# Changing a minibinder against a Carboxydocella nucleotidyltransferase domain protein

The starting design was a 93-residue minibinder that had no reliably modelled position on its target, a polymerase beta nucleotidyltransferase domain-containing protein from Carboxydocella.

Target sequence: MSKESIYSLEDIKNKLEPIFRKFGLKRAAVFGSYARKEASMSSDVDLLVLLDDTFELEKYLKFEAAVKRALKKNVDILEYRCINPVMRDDILKEAIEIYGNKRQENTPGNS

Starting design: ELEEILEEMFKEYKSMSKEEKEKFLEEAKKSGFYYSILYGSPPRFPLEGNYLIWYDNKKEEFALYELVDGKYVKKDSVPAEDGIFELYKRFLN

Co-folded model of the target and the binder:
Amino acid sequence: MSKESIYSLEDIKNKLEPIFRKFGLKRAAVFGSYARKEASMSSDVDLLVLLDDTFELEKYLKFEAAVKRALKKNVDILEYRCINPVMRDDILKEAIEIYGNKRQENTPGNS
Amino acid sequence: ELEEILEEMFKEYKSMSKEEKEKFLEEAKKSGFYYSILYGSPPRFPLEGNYLIWYDNKKEEFALYELVDGKYVKKDSVPAEDGIFELYKRFLN
Repeated sequence: MSKESIYSLEDIKNKLEPIFRKFGLKRAAVFGSYARKEASMSSDVDLLVLLDDTFELEKYLKFEAAVKRALKKNVDILEYRCINPVMRDDILKEAIEIYGNKRQENTPGNS
Repeated sequence: ELEEILEEMFKEYKSMSKEEKEKFLEEAKKSGFYYSILYGSPPRFPLEGNYLIWYDNKKEEFALYELVDGKYVKKDSVPAEDGIFELYKRFLN
């Protein structure tokens, strides 16, 4: 009866955007089966993130927990700067950005 | 020897069709170690025994942490250019 067993990209964006903003992410994208619109009920959400320099282990663990709680699904998180060069083009080709922070307003500092 | 195996896997991956790549990646996800190699290291990679590996982007290193009394304590590290596998080999010892 319902299609809500498989998230749309809009659902994922809406659920995660407050978390991305709270934790100060620079960018996030979905890749994998959800980006290709081939996801099944058992599909993990593949999330590509760009973290800023404030992320240390404890902050990351809190972020990861918040994401997994919000989606109530397995989530594979990959960092943009950690992508294996061999696979980078393939991953970036299919990735669909769901959060972007290209503005400089939240880090005006003198450095 | 393991580096040679991994290089062959990446070489084969680049030649695969879209369908073959999807199948290969699904199998790689079943092994967390291969997932880190194929997609690049995630910010953290859990290990057995209350251990994990963390990629520190600022220091450009992989660091091994142990959970001790509710806190993660850094036990070892390698430069990122050495690769996550070098740290993992030390963990196995």

All structures and outcomes here came from computation, and none from measurement. Each mutant was compared with the parent sequence, meaning the best design up to that point. Every change was made in the binder.

## 1. Positions 22 and 39

With p.Glu22Lys in helix 2 and p.Tyr39Asp in helix 3, the mutant scored below the parent sequence. Both changes altered charge, but neither design docked convincingly, so contacts could not explain the loss.

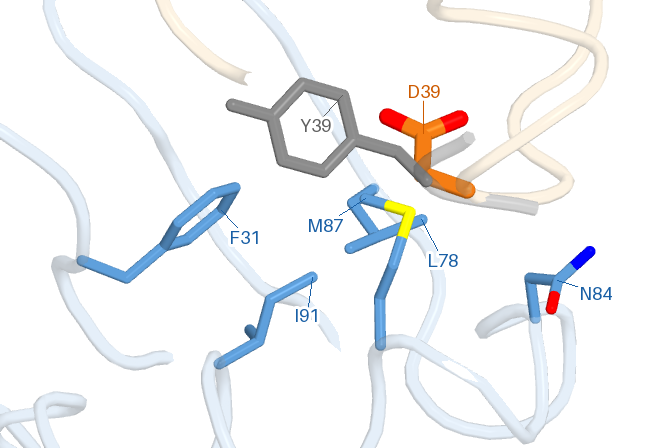
The p.Tyr39Asp site, with the old side chain gray, the new one orange, and target residues including Phe31, Asn84 and Met87 blue. These views use one predicted model apiece and draw its polar contacts as dashes; a bond that most other predictions lack is treated as absent in the text.

## 2. Positions 39, 54 and 58

The mutant carrying p.Tyr39Arg, p.Trp54Phe and p.Lys58Gly was a better predicted binder and became the parent sequence. A defined interface appeared. Arg39 formed salt bridges with target Asp46 and Asp76, lay against Phe31 and Met87, and made a backbone-to-backbone hydrogen bond with Asn84. Phe54, in strand 2, rested on target Glu56, Leu57 and Tyr60, while loop residue Gly58 grazed target Asp53. Arginine's long stem and charged tip plausibly suited a partly greasy, partly acidic patch, though no change could be credited alone.

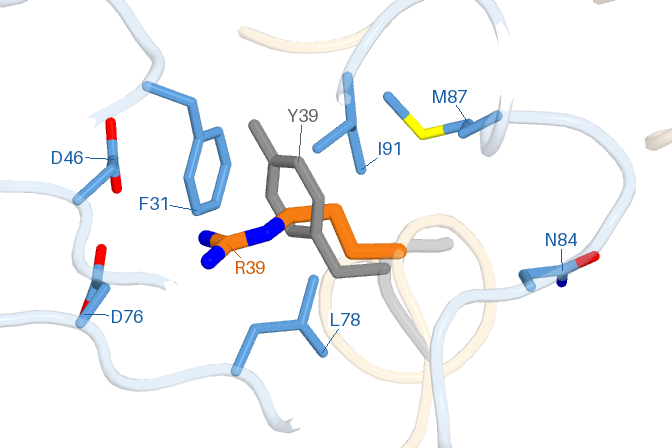
The p.Tyr39Arg change, with target Phe31, Asp46, Asp76 and Met87.

## 3. Positions 13 and 40

Combining p.Tyr13Arg and p.Gly40Lys brought a large predicted loss, and the binder no longer docked reliably. Tyr13, in helix 1, had touched target Val86 and Met87 and hydrogen-bonded to Asp90. Loop residue Gly40 had skimmed target Leu78 and Cys82 through Asn84, perhaps leaving little room for lysine.

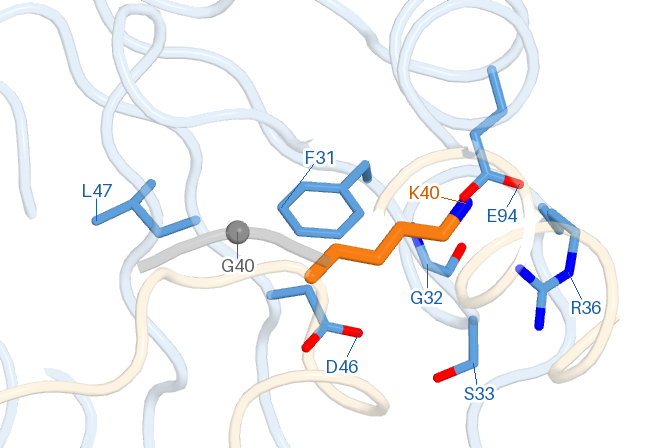
The p.Gly40Lys change overlaid on the parent's pose, with target Phe31, Arg36 and Asp46.

## 4. Positions 13, 54 and 72

A mutant with p.Tyr13Ala, p.Phe54Leu and p.Tyr72Phe was predicted to bind far more weakly. Its placement became uncertain. All three original rings had touched the target, including Tyr72 in strand 4, on target Leu57 and Leu61. Trimming them together probably removed too much contact surface.

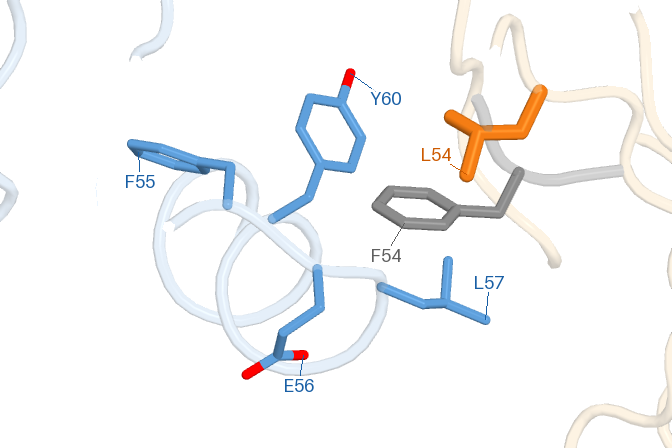
The p.Phe54Leu change, with target Glu56, Leu57 and Tyr60.

## 5. Positions 38 and 41

The pair p.Leu38Phe and p.Ser41Pro gave a large predicted gain, and both were carried forward. In helix 3, Phe38 kept leucine's backbone hydrogen bond to target Asn84 and its contact with Met87, and also reached Val86. Pro41 settled against target Cys82, which serine had only brushed. Broader nonpolar contact and a stiffer loop may have outweighed binder Leu52's lost packing on target Leu57.

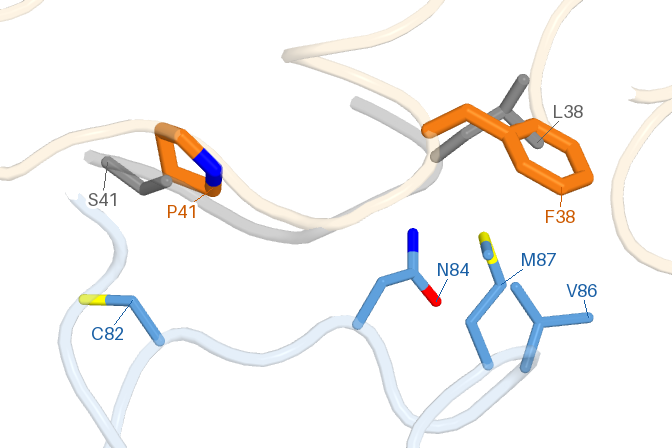
The p.Leu38Phe and p.Ser41Pro changes, with target Cys82, Asn84, Val86 and Met87.

## 6. Positions 10 and 28

With p.Phe10Tyr and p.Ala28Leu, the mutant was predicted to bind more tightly and became the parent sequence. Tyr10, in helix 1, still lay against target Asn84 and Val86 and added a hydrogen bond to Asn84. Position 28, in helix 2, had no consistent target contact before or after. The new hydroxyl was one possible explanation, but leucine could have helped by supporting the binder's fold.

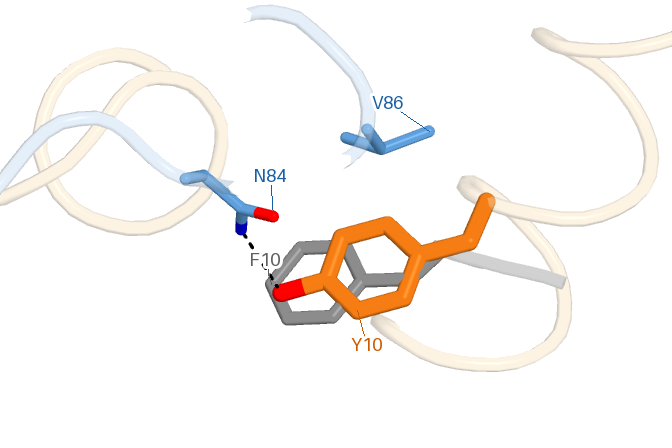
The p.Phe10Tyr change, with target Asn84 and Val86.

## 7. Positions 6, 10 and 42

Together, p.Leu6Phe, p.Tyr10Phe and p.Pro42Ser scored far below the parent sequence. No dependable binding position remained. Leu6 had made no lasting target contact, and loop residue Pro42 had only grazed target Ile77. Losing Tyr10's hydrogen bond or proline's rigidity might have mattered.

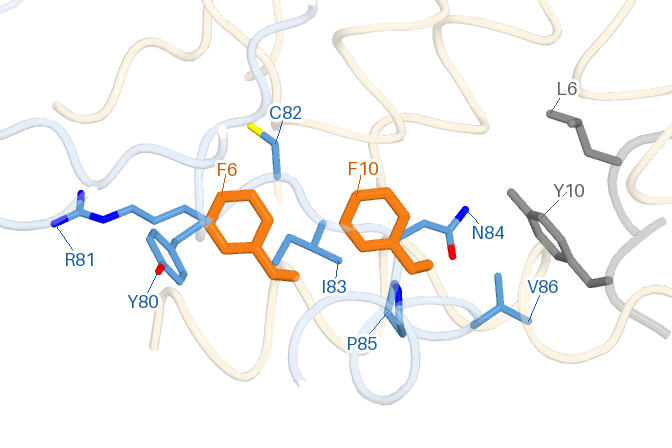
The p.Tyr10Phe and p.Leu6Phe changes overlaid on the parent's pose, with target Asn84, Pro85 and Val86.

## 8. Positions 10 and 42

The mutant with just p.Tyr10Phe and p.Pro42Ser was a much poorer predicted binder. It too failed to dock convincingly, so the bulkier ring at position 6 was not needed for such a loss.

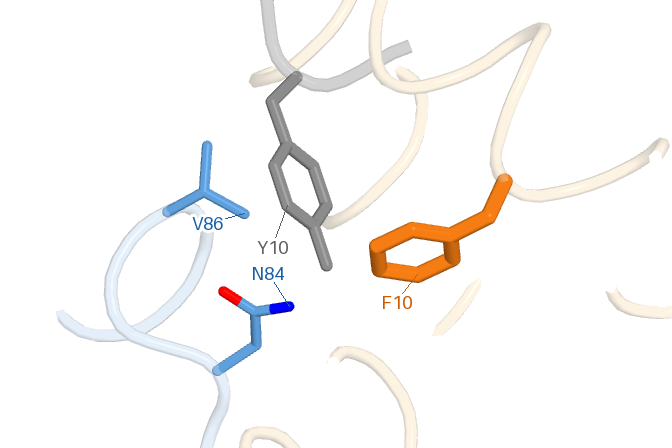
The p.Tyr10Phe change overlaid on the parent's pose, with target Asn84 and Val86.

## 9. Positions 13, 22 and 39

Introducing p.Tyr13Leu, p.Glu22Pro and p.Arg39Met produced a predicted loss. Leu13 still touched target Met87 but could not hydrogen-bond to Asp90. Met39 kept the backbone bond to target Asn84 and lay on Met87 and Ile91, giving up Phe31, Leu78 and the Asp76 salt bridge. Pro22 removed a negative charge near target Glu38 but may have strained helix 2. Other contacts also rearranged, leaving no single clear cause.

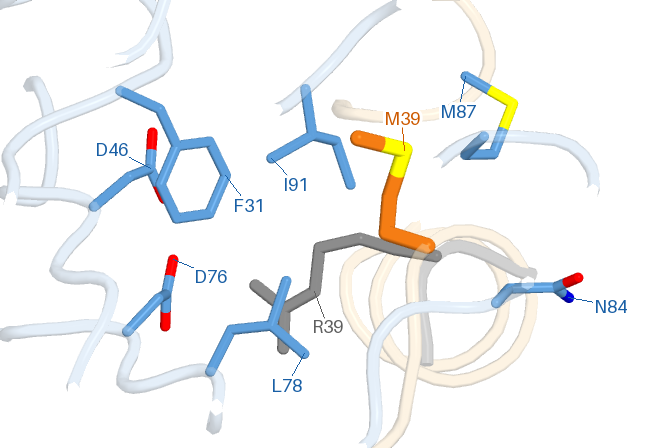
The p.Arg39Met change, with target Phe31, Asp76, Met87 and Ile91.

## 10. Positions 52 and 65

With p.Leu52Thr and p.Tyr65Phe, the mutant was predicted to bind much more weakly. Thr52 lost leucine's light touch on target Leu57, while Phe65 packed there as tyrosine had. The binder shifted, separating its Arg39 from target Asp76 and its Phe38 from target Val86. These strand residues may have helped shape the binding face.

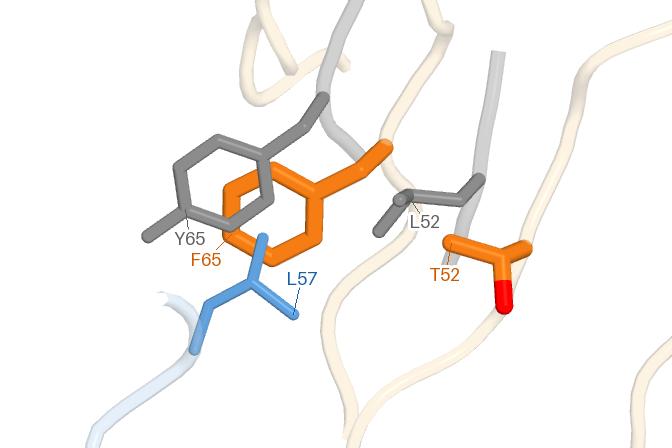
The p.Tyr65Phe and p.Leu52Thr changes, with target Leu57.

## 11. Positions 40, 54 and 62

A large predicted loss followed p.Gly40Phe, p.Phe54Ala and p.Phe62Tyr. The model could no longer place the binder with confidence. Alanine removed the ring covering target Leu57 and Tyr60, and a ring at position 40 may have crowded the surface glycine had skimmed. Phe62, in strand 3, had only brushed target Cys82.

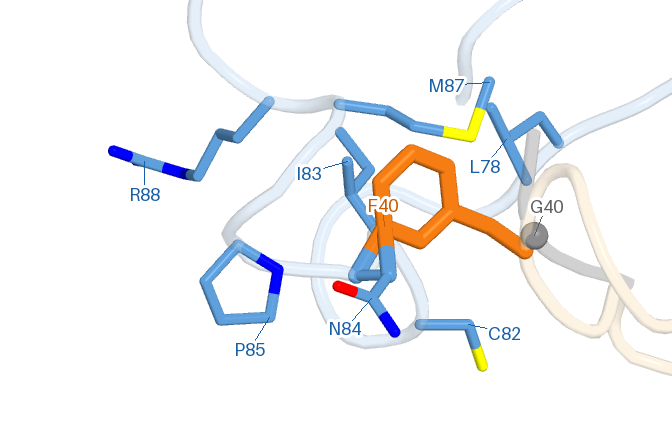
The p.Gly40Phe change, with target Leu78, Cys82, Ile83 and Asn84.

## 12. Positions 37 and 42

The p.Ile37Met and p.Pro42Ser mutant scored far below the parent sequence. Met37 gained a backbone hydrogen bond to target Asn84, and Ser42 grazed target Ile77 and Leu78. Despite some other gains, binder Lys14 left target Val86, and binder Asn57 lost its bond to target Leu51's backbone. These mixed effects did not readily explain so large a drop.

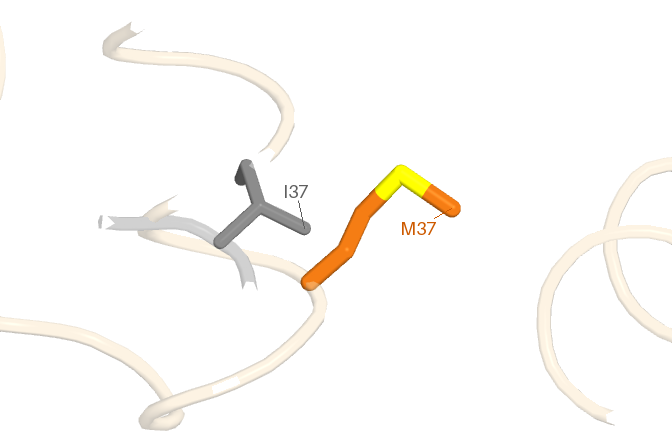
The p.Ile37Met change, with no target residue near enough to draw.

## 13. Positions 43 and 44

Pairing p.Pro43Lys with p.Arg44Phe made a far poorer predicted binder. Lys43 kept target Tyr60 but traded Ile77 for Leu51. In strand 1, Phe44 kept target Tyr60 and Leu61 and added Leu57, but lost arginine's salt bridge to Glu64. Binder Arg39 also left target Phe31 and Leu78. Extra nonpolar contact at position 44 apparently did not compensate.

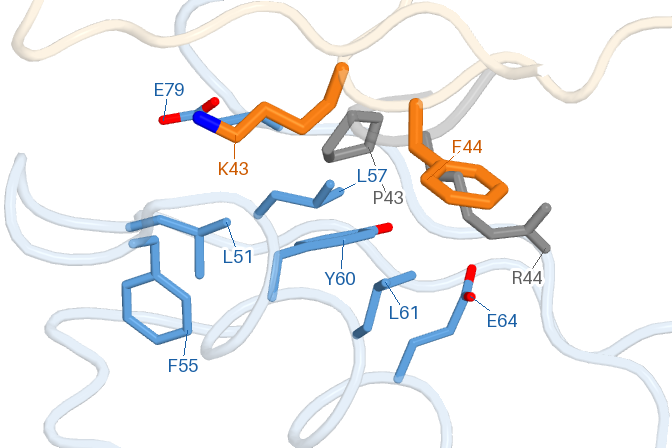
The p.Arg44Phe and p.Pro43Lys changes, with target Leu51, Tyr60, Leu61 and Glu64.

## 14. Positions 42 and 68

The changes p.Pro42Ser and p.Val68Ile led to a large predicted loss, with no reliable docking. Val68, in strand 3, had made no consistent target contact. Every mutant with Ser42 had now fared badly, suggesting that proline held the loop in shape despite its slight contact with target Ile77.

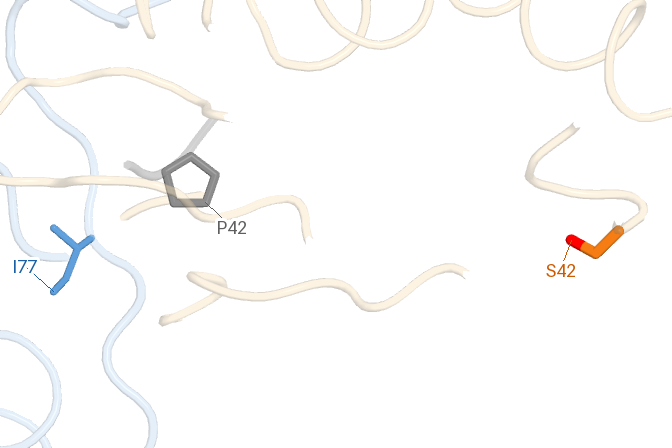
The p.Pro42Ser change overlaid on the parent's pose, with target Ile77.

## 15. Positions 39 and 54

With p.Arg39Trp and p.Phe54Lys, predicted binding was far weaker. The binder's position became uncertain. Tryptophan could not pair with target Asp76 and may have been too bulky, while lysine brought charge to the nonpolar patch at target Leu57 and Tyr60.

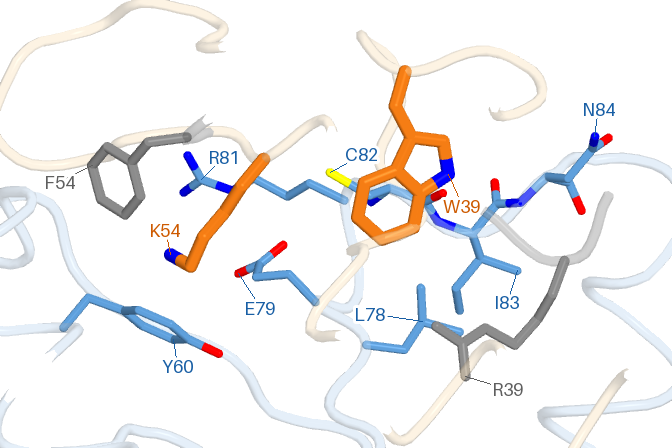
The p.Arg39Trp and p.Phe54Lys changes overlaid on the parent's pose, with target Tyr60, Leu78 and Asn84.

## 16. Positions 29 and 39

The mutant carrying p.Lys29Asn and p.Arg39Ile scored about level with the parent sequence, which was kept. Ile39 retained target Phe31 and the backbone bond to Asn84 but lost Leu78, Met87 and the Asp76 salt bridge. Asn29, in helix 2, newly brushed target Asp44 and Asp76. The salt bridge thus seemed dispensable here, perhaps offset by new contacts such as binder Tyr35's hydrogen bond to target Asp46.

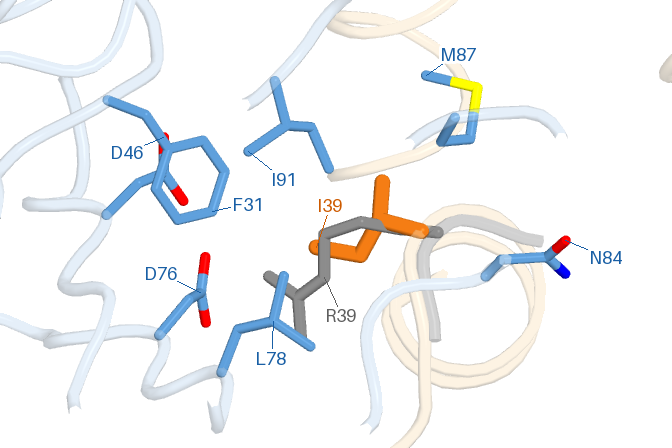
The p.Arg39Ile change, with target Phe31, Asp46, Asp76 and Asn84.

## 17. Positions 6 and 10

Making p.Leu6Phe and p.Tyr10Phe left predicted binding essentially unchanged, and neither was carried forward. Phe6 made no lasting target contact, and Phe10 lay on target Asn84 and Val86 without the hydrogen bond, which therefore appeared optional. Mutant 7 differed from this one only by p.Pro42Ser, singling out that change as the source of its large loss.

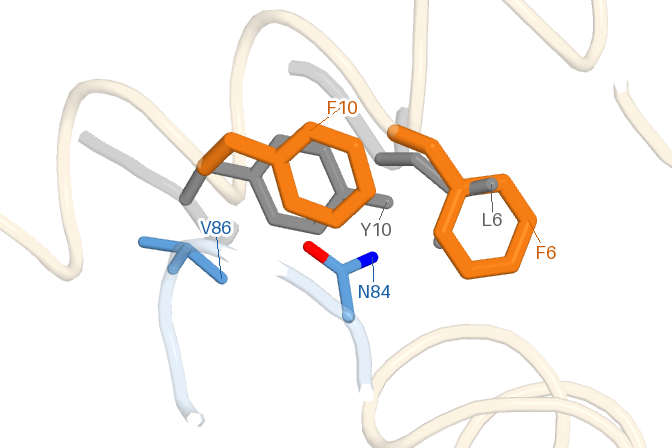
The p.Tyr10Phe and p.Leu6Phe changes, with target Asn84 and Val86.

## 18. Positions 35 and 44

The p.Tyr35Arg and p.Arg44Lys mutant was predicted to bind far more weakly and had no trustworthy placement. Tyr35, in helix 3, had only grazed target Asp76. Lysine preserved the charge at position 44 but may not have matched arginine's fit against target Tyr60, Leu61 and Glu64. Either change could have been responsible.

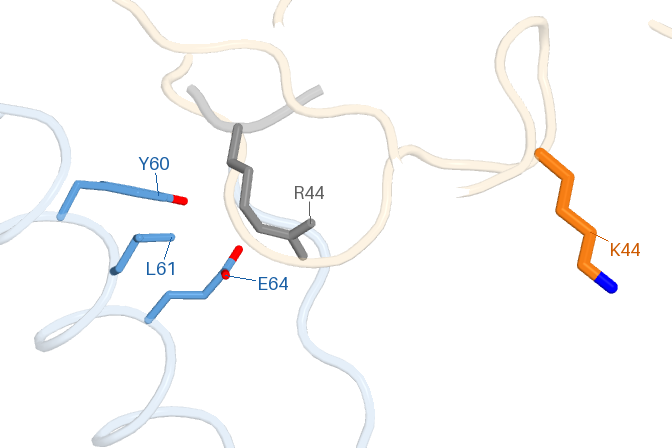
The p.Arg44Lys change overlaid on the parent's pose, with target Tyr60, Leu61 and Glu64.

## The final design and what the target favored

Mutant 6 was the best overall, scoring far above the start with a confidently modelled interface. It carried p.Phe10Tyr, p.Ala28Leu, p.Leu38Phe, p.Tyr39Arg, p.Ser41Pro, p.Trp54Phe and p.Lys58Gly.

Final sequence: ELEEILEEMYKEYKSMSKEEKEKFLEELKKSGFYYSIFRGPPPRFPLEGNYLIFYDNGKEEFALYELVDGKYVKKDSVPAEDGIFELYKRFLN

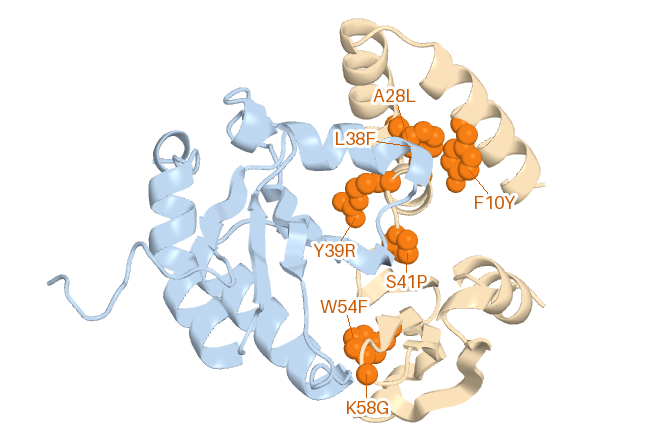
The final complex, with the target pale blue, the binder pale orange, and side chains differing from the start as orange spheres.

The predictions favored covering two largely nonpolar target patches. Around target Asn84, Val86 and Met87, they favored aromatic rings at binder positions 10, 13 and 38, with backbone hydrogen bonds from positions 38 and 39 to Asn84. Binder Tyr13 and Lys21 engaged target Asp90 at the edge. Position 39 suited arginine, which reached target Phe31 and Asp76, although isoleucine was tolerated alongside Asn29.

At target Leu57, Tyr60 and Leu61, the predictions favored binder Phe54, Tyr65 and Tyr72, with Arg44 pairing with target Glu64. Binder Tyr55 and Asn57 added contacts with target Arg81. The connecting loop did best with Gly40 followed by three prolines.

The clearest change to avoid was serine in place of Pro42. Bulky residues at position 40, smaller or charged ones at 54, and replacements for Tyr13 or Arg44 also accompanied predicted losses, though always together with other changes.